The target is a type III secretion system needle protein co-chaperone of the EscE/YscE/SsaE family, or possibly one domain of it. Its site is a helical surface where leucines and other nonpolar side chains lie among acidic and basic residues.

Target sequence: MTTNEHQRVMDELQALIDDTQQTLRRFETNGMDEQMPVDYEKLLDILDGAIKQQREHTQGMLSR

The binder was a nanobody (VHH) of 120 residues, starting from this sequence: QGQLVESGGGLVQPGGSLRLSCADAGSTFSFYSMGWYRQAPGKERELVARISTRGRTNYADFVKGRFTISRDNAKSTLYLQMNSLKPEDTAMYYCAKSLFSGSAEAYKYWGQGTRVTVSA

Backbone model:
Amino acid sequence: MTTNEHQRVMDELQALIDDTQQTLRRFETNGMDEQMPVDYEKLLDILDGAIKQQREHTQGMLSR
Amino acid sequence: QGQLVESGGGLVQPGGSLRLSCADAGSTFSFYSMGWYRQAPGKERELVARISTRGRTNYADFVKGRFTISRDNAKSTLYLQMNSLKPEDTAMYYCAKSLFSGSAEAYKYWGQGTRVTVSA
């Protein structure tokens, strides 16, 4: 994977993280965390998974 | 953000079959719920089918068992197998992705569409 490809993946993961955080804030502001608890938990799982994938991707780049 | 690109549309006789594909060029496909929508000339865009990140499917009533939605996360691709096609299925077909299964407003990312024409 080239440096440009690594950067694109990192940028895409960051955009997903940002979008998920914004969506979580909307849920919490609008009471949707209580009204749609399954979707709220899925958003938390998405955020956790995206951050973990970003960390793993960074570690793969550094260990080379 | 990766772009969604639909393919597989075309002209087919009534009773025929088509398989639509939707490729996500990005690296985050597996995080999204996916859906197929269609829009016939002069009509509003309507849900055809959707599939969750874990594979749970929902279909519009008009599908009546004729279409099957599926996804392949390894290939970052969404599919719609359409069987027993009818002239009323003629429309532009769009794929879309969202972070949750809520209303249509949750779908922020759409492809450009692939045309399906069913005529005698």

All structures and binding effects described here were predicted by a model, and none was measured in an experiment. Residues are numbered sequentially along each chain, without an antibody numbering scheme.

The nanobody met the target through its CDR1 and CDR3 loops. Each trial altered the parent sequence, meaning the best binder design up to that point, and was judged against it.

The first trial made the change S103→E in CDR3, where the serine had no steady contact with the target. Predicted affinity stayed about level, and the parent sequence was retained. The glutamate found no lasting partner either, which probably explains the indifference.

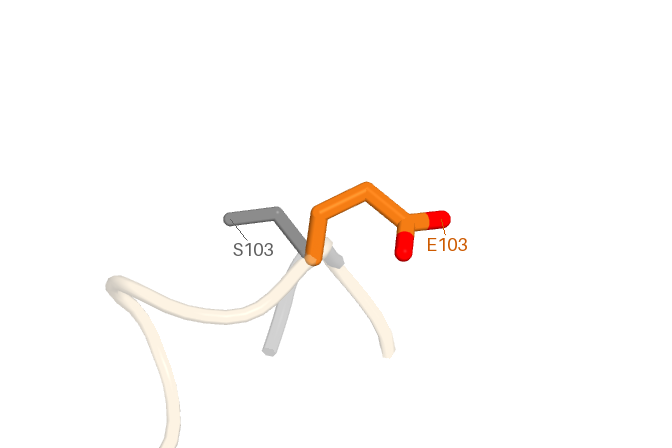
S103→E, with the old side chain gray and the new one orange; target residues, blue in the close-ups, are too distant to appear here. Throughout, dashed lines are the polar contacts of just the one model drawn; the text goes by what most predictions agree on, which may be fewer bonds.

Next came G26→K in CDR1, at a glycine that only grazed target E12. Predicted affinity rose, and K26 entered the parent sequence. The lysine lay against E12, and binder T28 gained contact with target L13. A side chain here probably supplied packing that glycine could not, although no salt bridge appeared.

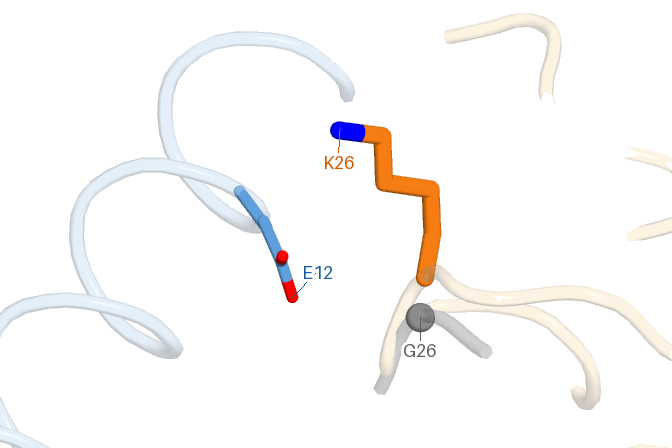
G26→K beside target E12.

L99→W enlarged a CDR3 leucine that rested on target D19 and L43. The variant was expected to be a much weaker binder and was dropped. Tryptophan reached target L16, D19, T20, T23, L43 and I46, but binder F31, Y32 and F100 lost their contacts with I46, L16 and T23, respectively. The bulky ring seems to have gained its surface by displacing its neighbors.

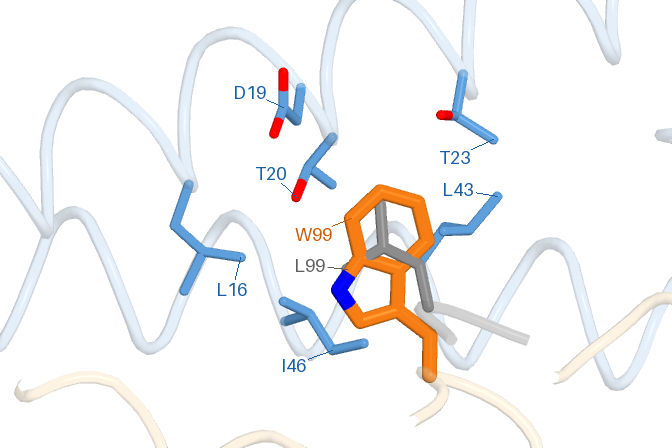
L99→W among target L16, D19, T20, T23, L43 and I46.

The fourth trial, S33→D + S103→E, replaced two serines that lacked steady target contacts. Predicted affinity rose, and both changes were carried forward. D33, in CDR1, formed a salt bridge with target K42, while E103 remained unpaired. Since S103→E alone had made little difference, the new charge pair was the likelier source of the gain.

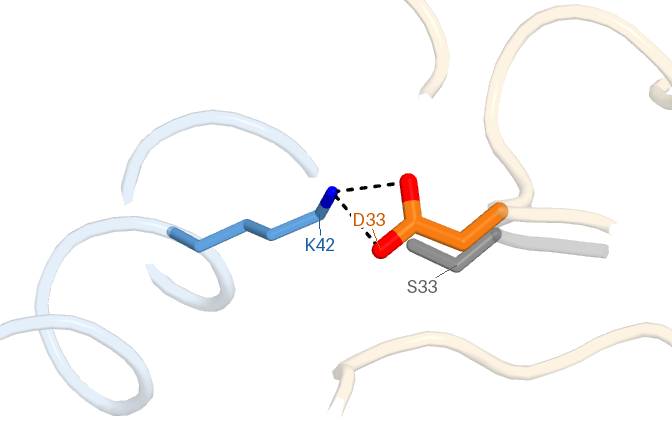
S33→D beside target K42.

F31→H altered a CDR1 phenylalanine that sat against target L13, L16, G49, A50 and Q53. Predicted affinity fell sharply, so F31 stayed. Histidine touched only L16, and binder L99 lost target I46. The smaller, more polar ring was probably a poor cover for this largely nonpolar patch.

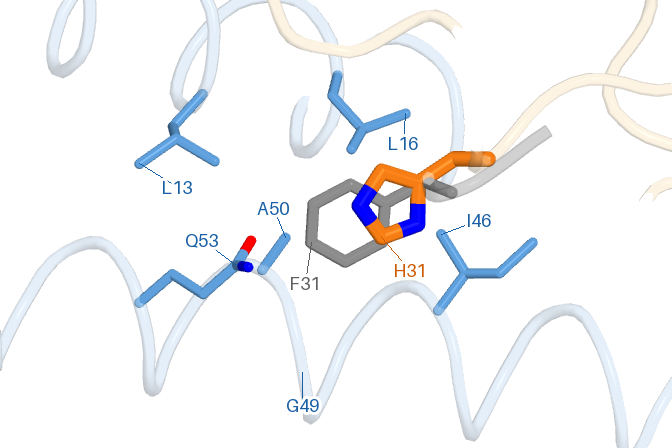
F31→H with target L13, L16, I46, G49, A50 and Q53.

F31→Y added a hydroxyl to the same ring, on the same patch. This variant was expected to be a weaker binder and was set aside. Tyrosine contacted target L16 and I46 and hydrogen-bonded to Q53, but no longer lay on L13, G49 or A50. Accommodating the hydroxyl may have cost more in close packing than the hydrogen bond returned.

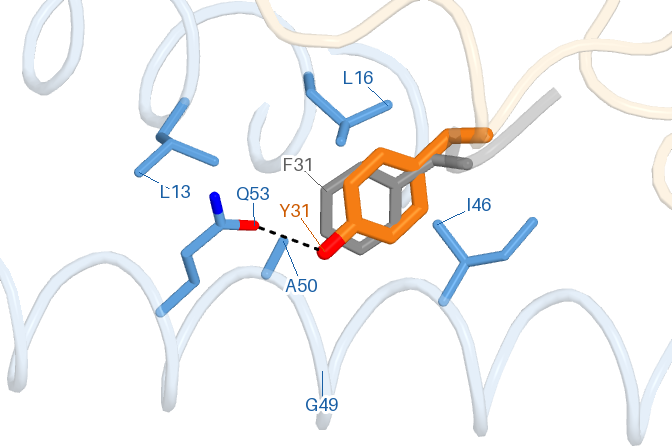
F31→Y with target L13, L16, I46, G49, A50 and Q53.

In the seventh trial, G102→D replaced a CDR3 glycine that just brushed target D39. Predicted affinity fell, and the glycine was kept. The new carboxylate stood close to that of D39, and their repulsion plausibly outweighed a salt bridge gained between binder E105 and target R26.

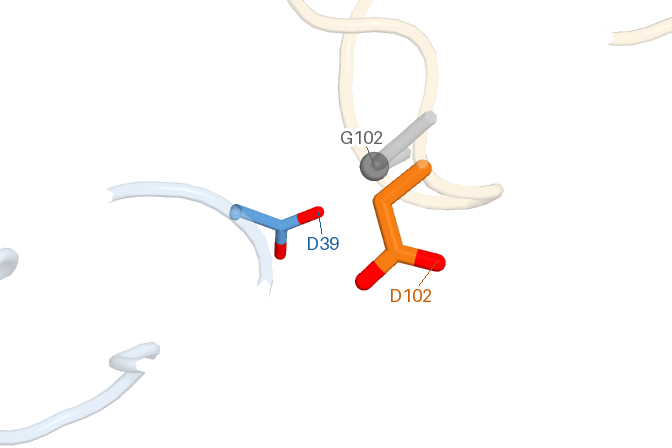
G102→D beside target D39.

Y32→V exchanged a CDR1 tyrosine that leaned on target L16. A large fall in predicted affinity left the parent sequence as it was. Valine made no steady contact, and the hydrogen bond from binder Y109 to target D19 also vanished. The tyrosine may therefore have both covered L16 and helped to position CDR3.

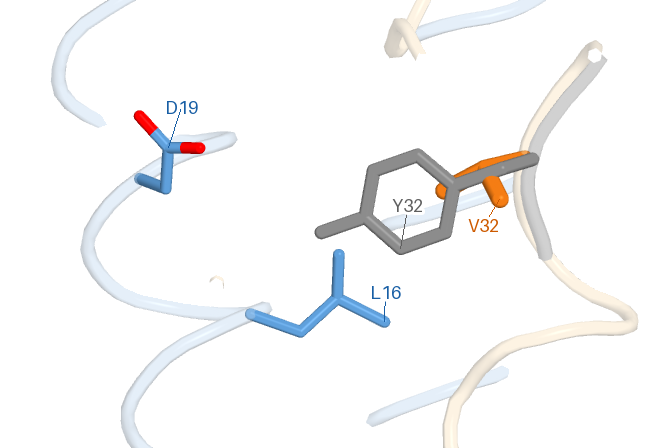
Y32→V with target L16 and D19.

Y107→R changed a CDR3 residue with no lasting hold on the target. The result was expected to be a stronger binder and became the parent sequence. Arginine had no steady contact either, though binder E105 now touched target M32. The contacts offered no clear explanation for the gain.

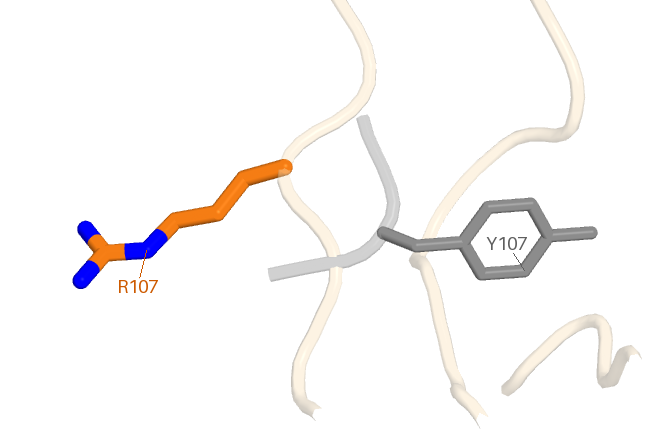
Y107→R, with the old binder laid onto the new pose and no target residue near enough to draw.

The tenth trial made S101→H, at a CDR3 serine in glancing contact with target D39. Predicted affinity hardly moved, and the serine remained. Histidine likewise only skimmed D39, while binder E105 picked up target M36. Neither side chain at position 101 appeared to contribute much.

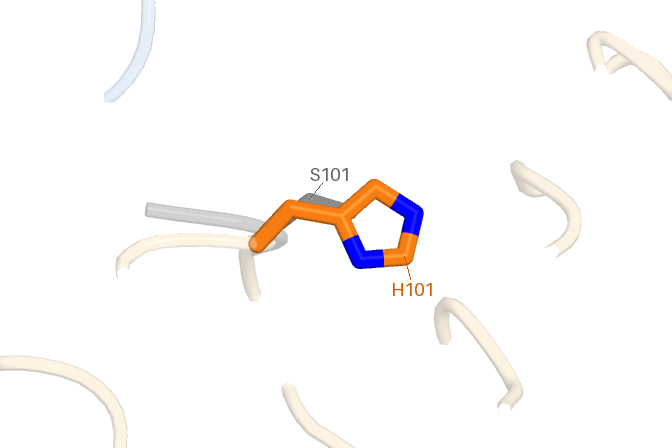
S101→H, with no target residue near enough to draw.

S27→Y + L99→Y altered both loops. S27 had touched target V9 and made hydrogen bonds to E12, including a backbone one, while L99 had lain against target D19, T20, L43 and I46. Predicted affinity fell steeply, and neither change was kept. Y27 added target R8 but retained only the backbone bond to E12. Y99 reached target L16 and hydrogen-bonded to D19 and K42, and new salt bridges appeared elsewhere, yet binder T28, Y32 and F100 all lost contacts. Crowding like that suggested for W99 was plausible, but the two changes could not be separated.

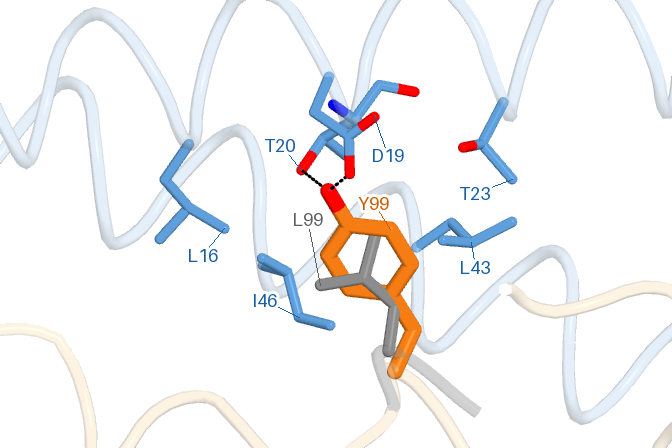
L99→Y among target L16, D19, T20, T23, L43 and I46.

F31→T replaced the phenylalanine, then in contact with target L16, I46, G49, A50 and Q53. A far weaker binder was expected, and the change was discarded. Threonine held only L16 and I46, while binder T28 lost target E12 and L13, and binder F100 lost target L43. A short side chain apparently could not span the patch, and the surrounding fit loosened.

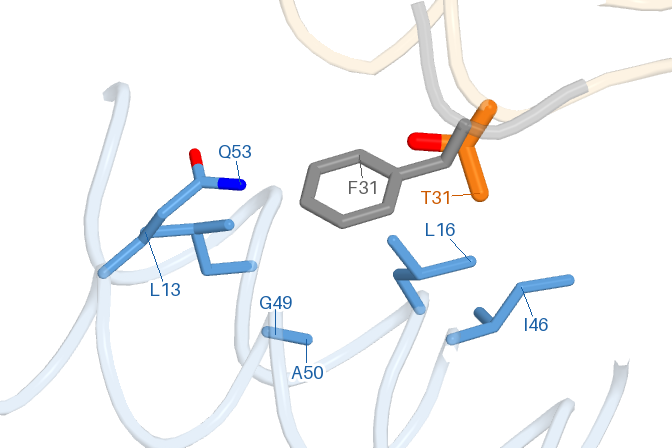
F31→T with target L13, L16, I46, G49, A50 and Q53.

S27→R + G102→L replaced the serine that engaged target V9 and E12 and the glycine that skimmed target M36 and D39. Predicted affinity fell, leaving the parent sequence in place. R27 kept V9 and the backbone bond to E12 but lost the other hydrogen bond, and L102 settled on M36. Loss of the serine hydroxyl was one possible cause, and loss of glycine's flexibility another.

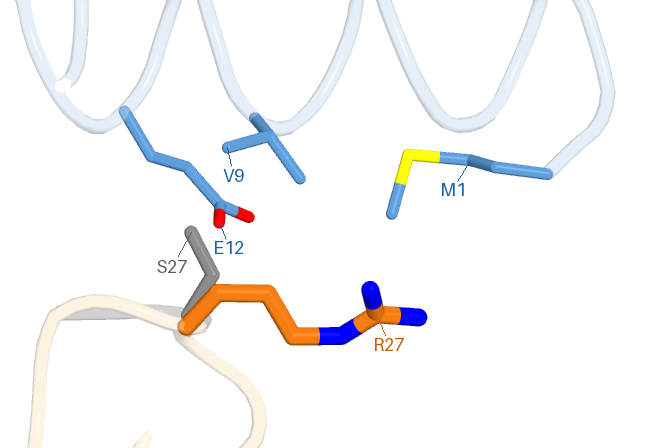
S27→R with target M1, V9 and E12.

L99→N + F100→S made two adjacent CDR3 residues smaller and polar. The leucine had covered target D19, T20, L43 and I46, and the phenylalanine target F27, M36, D39 and L43. This variant was expected to be a much weaker binder and went no further. N99 hydrogen-bonded to target T23, while S100 scarcely reached the surface. Further hydrogen bonds, from binder S101 and E105 to target D39 and N30, apparently could not make up for the lost nonpolar burial.

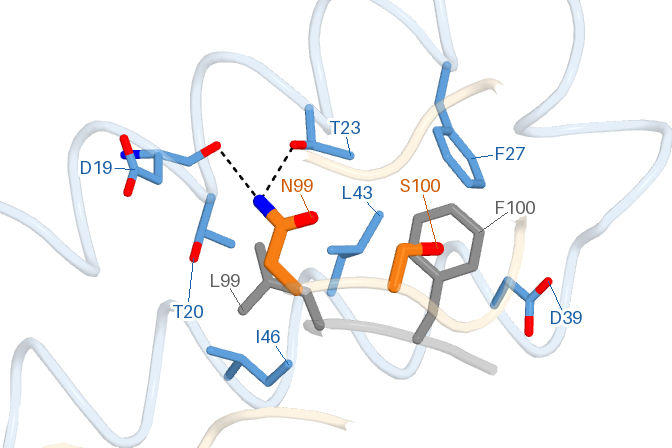
L99→N + F100→S with target D19, T20, T23, F27, D39, L43 and I46.

The fifteenth trial, Y109→I, replaced a CDR3 tyrosine that hydrogen-bonded to target D19. Predicted affinity rose, and I109 joined the parent sequence. Isoleucine made no steady contact, but binder E103 now formed a salt bridge with target R26, and binder R107 lay against R26 despite their like charges. Binder L99 and E105 released target D19 and M32, respectively. The benefit was probably indirect, arising from a resettled loop.

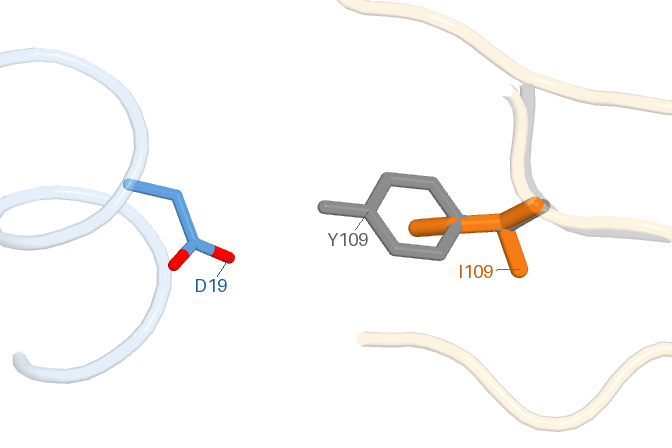
Y109→I beside target D19.

D33→Y + L99→W replaced the aspartate paired with target K42 and the leucine resting on target T20, L43 and I46. Predicted affinity fell far, and the pair was rejected. The variant could not be placed reliably on the target, so no contacts could be interpreted, though the result agreed with that of L99→W alone.

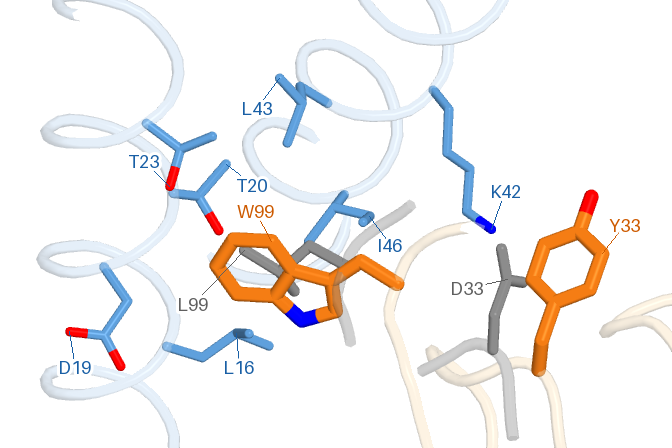
D33→Y + L99→W with target L16, D19, T20, T23, K42, L43 and I46.

K26→N + D33→Y changed the lysine lying on target E12 and the aspartate bridging to target K42. The expected result was a much weaker binder, and the parent sequence stood. Both new residues still touched those partners, but the K42 salt bridge was gone, as was the one between binder E103 and target R26. These losses probably outweighed a new bridge from binder R107 to target D19, although neither change was tested alone.

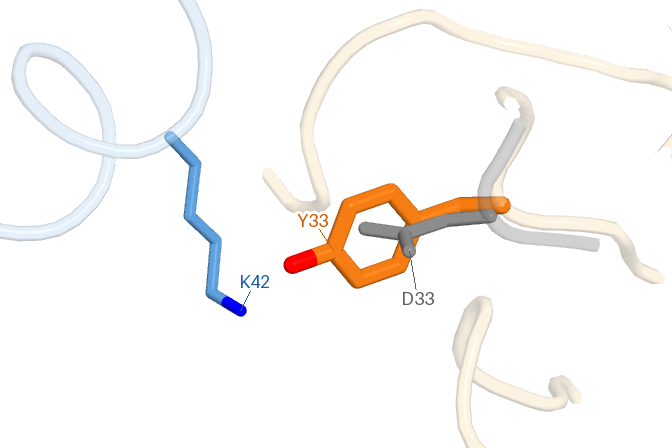
D33→Y beside target K42.

K26→H exchanged only the lysine on target E12. Predicted affinity was essentially unchanged, and K26 was retained. Histidine rested on E12 too, suggesting that packing mattered more here than a full positive charge.

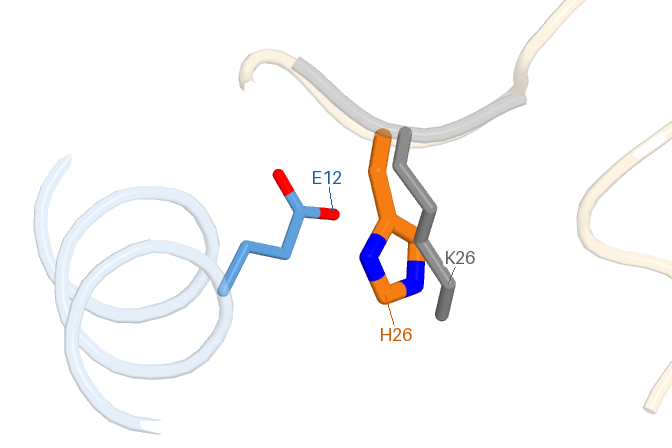
K26→H beside target E12.

F31→L put an aliphatic side chain in place of the ring that spanned target L13, L16, I46, G49, A50 and Q53. Predicted affinity fell markedly, and phenylalanine was kept. Leucine reached only L16, and binder T28 lost target E12. Taken with the histidine, tyrosine and threonine variants, this large loss suggested that the patch needed a ring both broad and nonpolar.

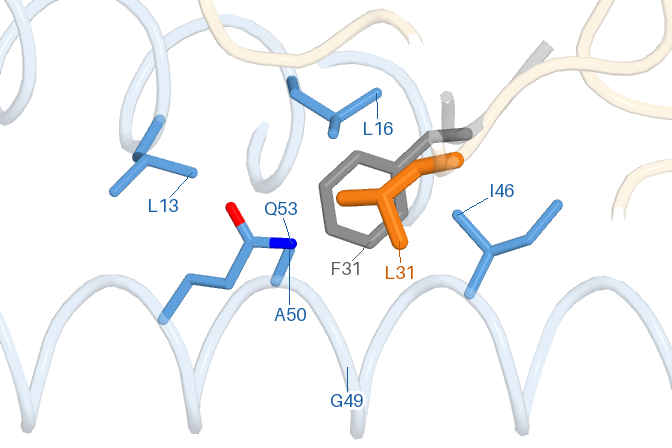
F31→L with target L13, L16, I46, G49, A50 and Q53.

The best design was that of the fifteenth trial, carrying G26→K + S33→D + S103→E + Y107→R + Y109→I. It was expected to be a far stronger binder than the start, and its interface was modelled with confidence.

Final sequence: QGQLVESGGGLVQPGGSLRLSCADAKSTFSFYDMGWYRQAPGKERELVARISTRGRTNYADFVKGRFTISRDNAKSTLYLQMNSLKPEDTAMYYCAKSLFSGEAEARKIWGQGTRVTVSA

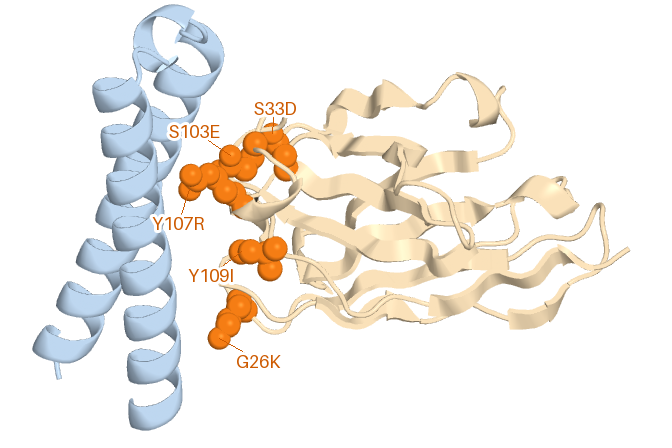
The whole final complex, with the target pale blue, the binder pale orange and the side chains that differ from the start as orange spheres.

Against this target, the predictions favored a closely fitted nonpolar core. It consisted of binder F31 on the patch running from target L13 and L16 to A50 and Q53, binder Y32 on target L16, and binder L99 on target T20, L43 and I46. Binder F100 extended it toward target F27, though that residue was never changed alone. Around the core, they favored lysine or histidine at binder position 26 and probably serine at 27, both against target E12, and aspartate at 33 opposite target K42. Binder R107 and I109 helped for less certain reasons, and E103 paired with target R26 only once I109 was present.

The predictions disfavored every replacement tried for binder F31, valine at 32, a bulky aromatic at 99, small polar residues at 99 and 100 together, and an acid at 102 beside target D39. Added hydrogen bonds did not raise predicted affinity when they came at the expense of the core's packing.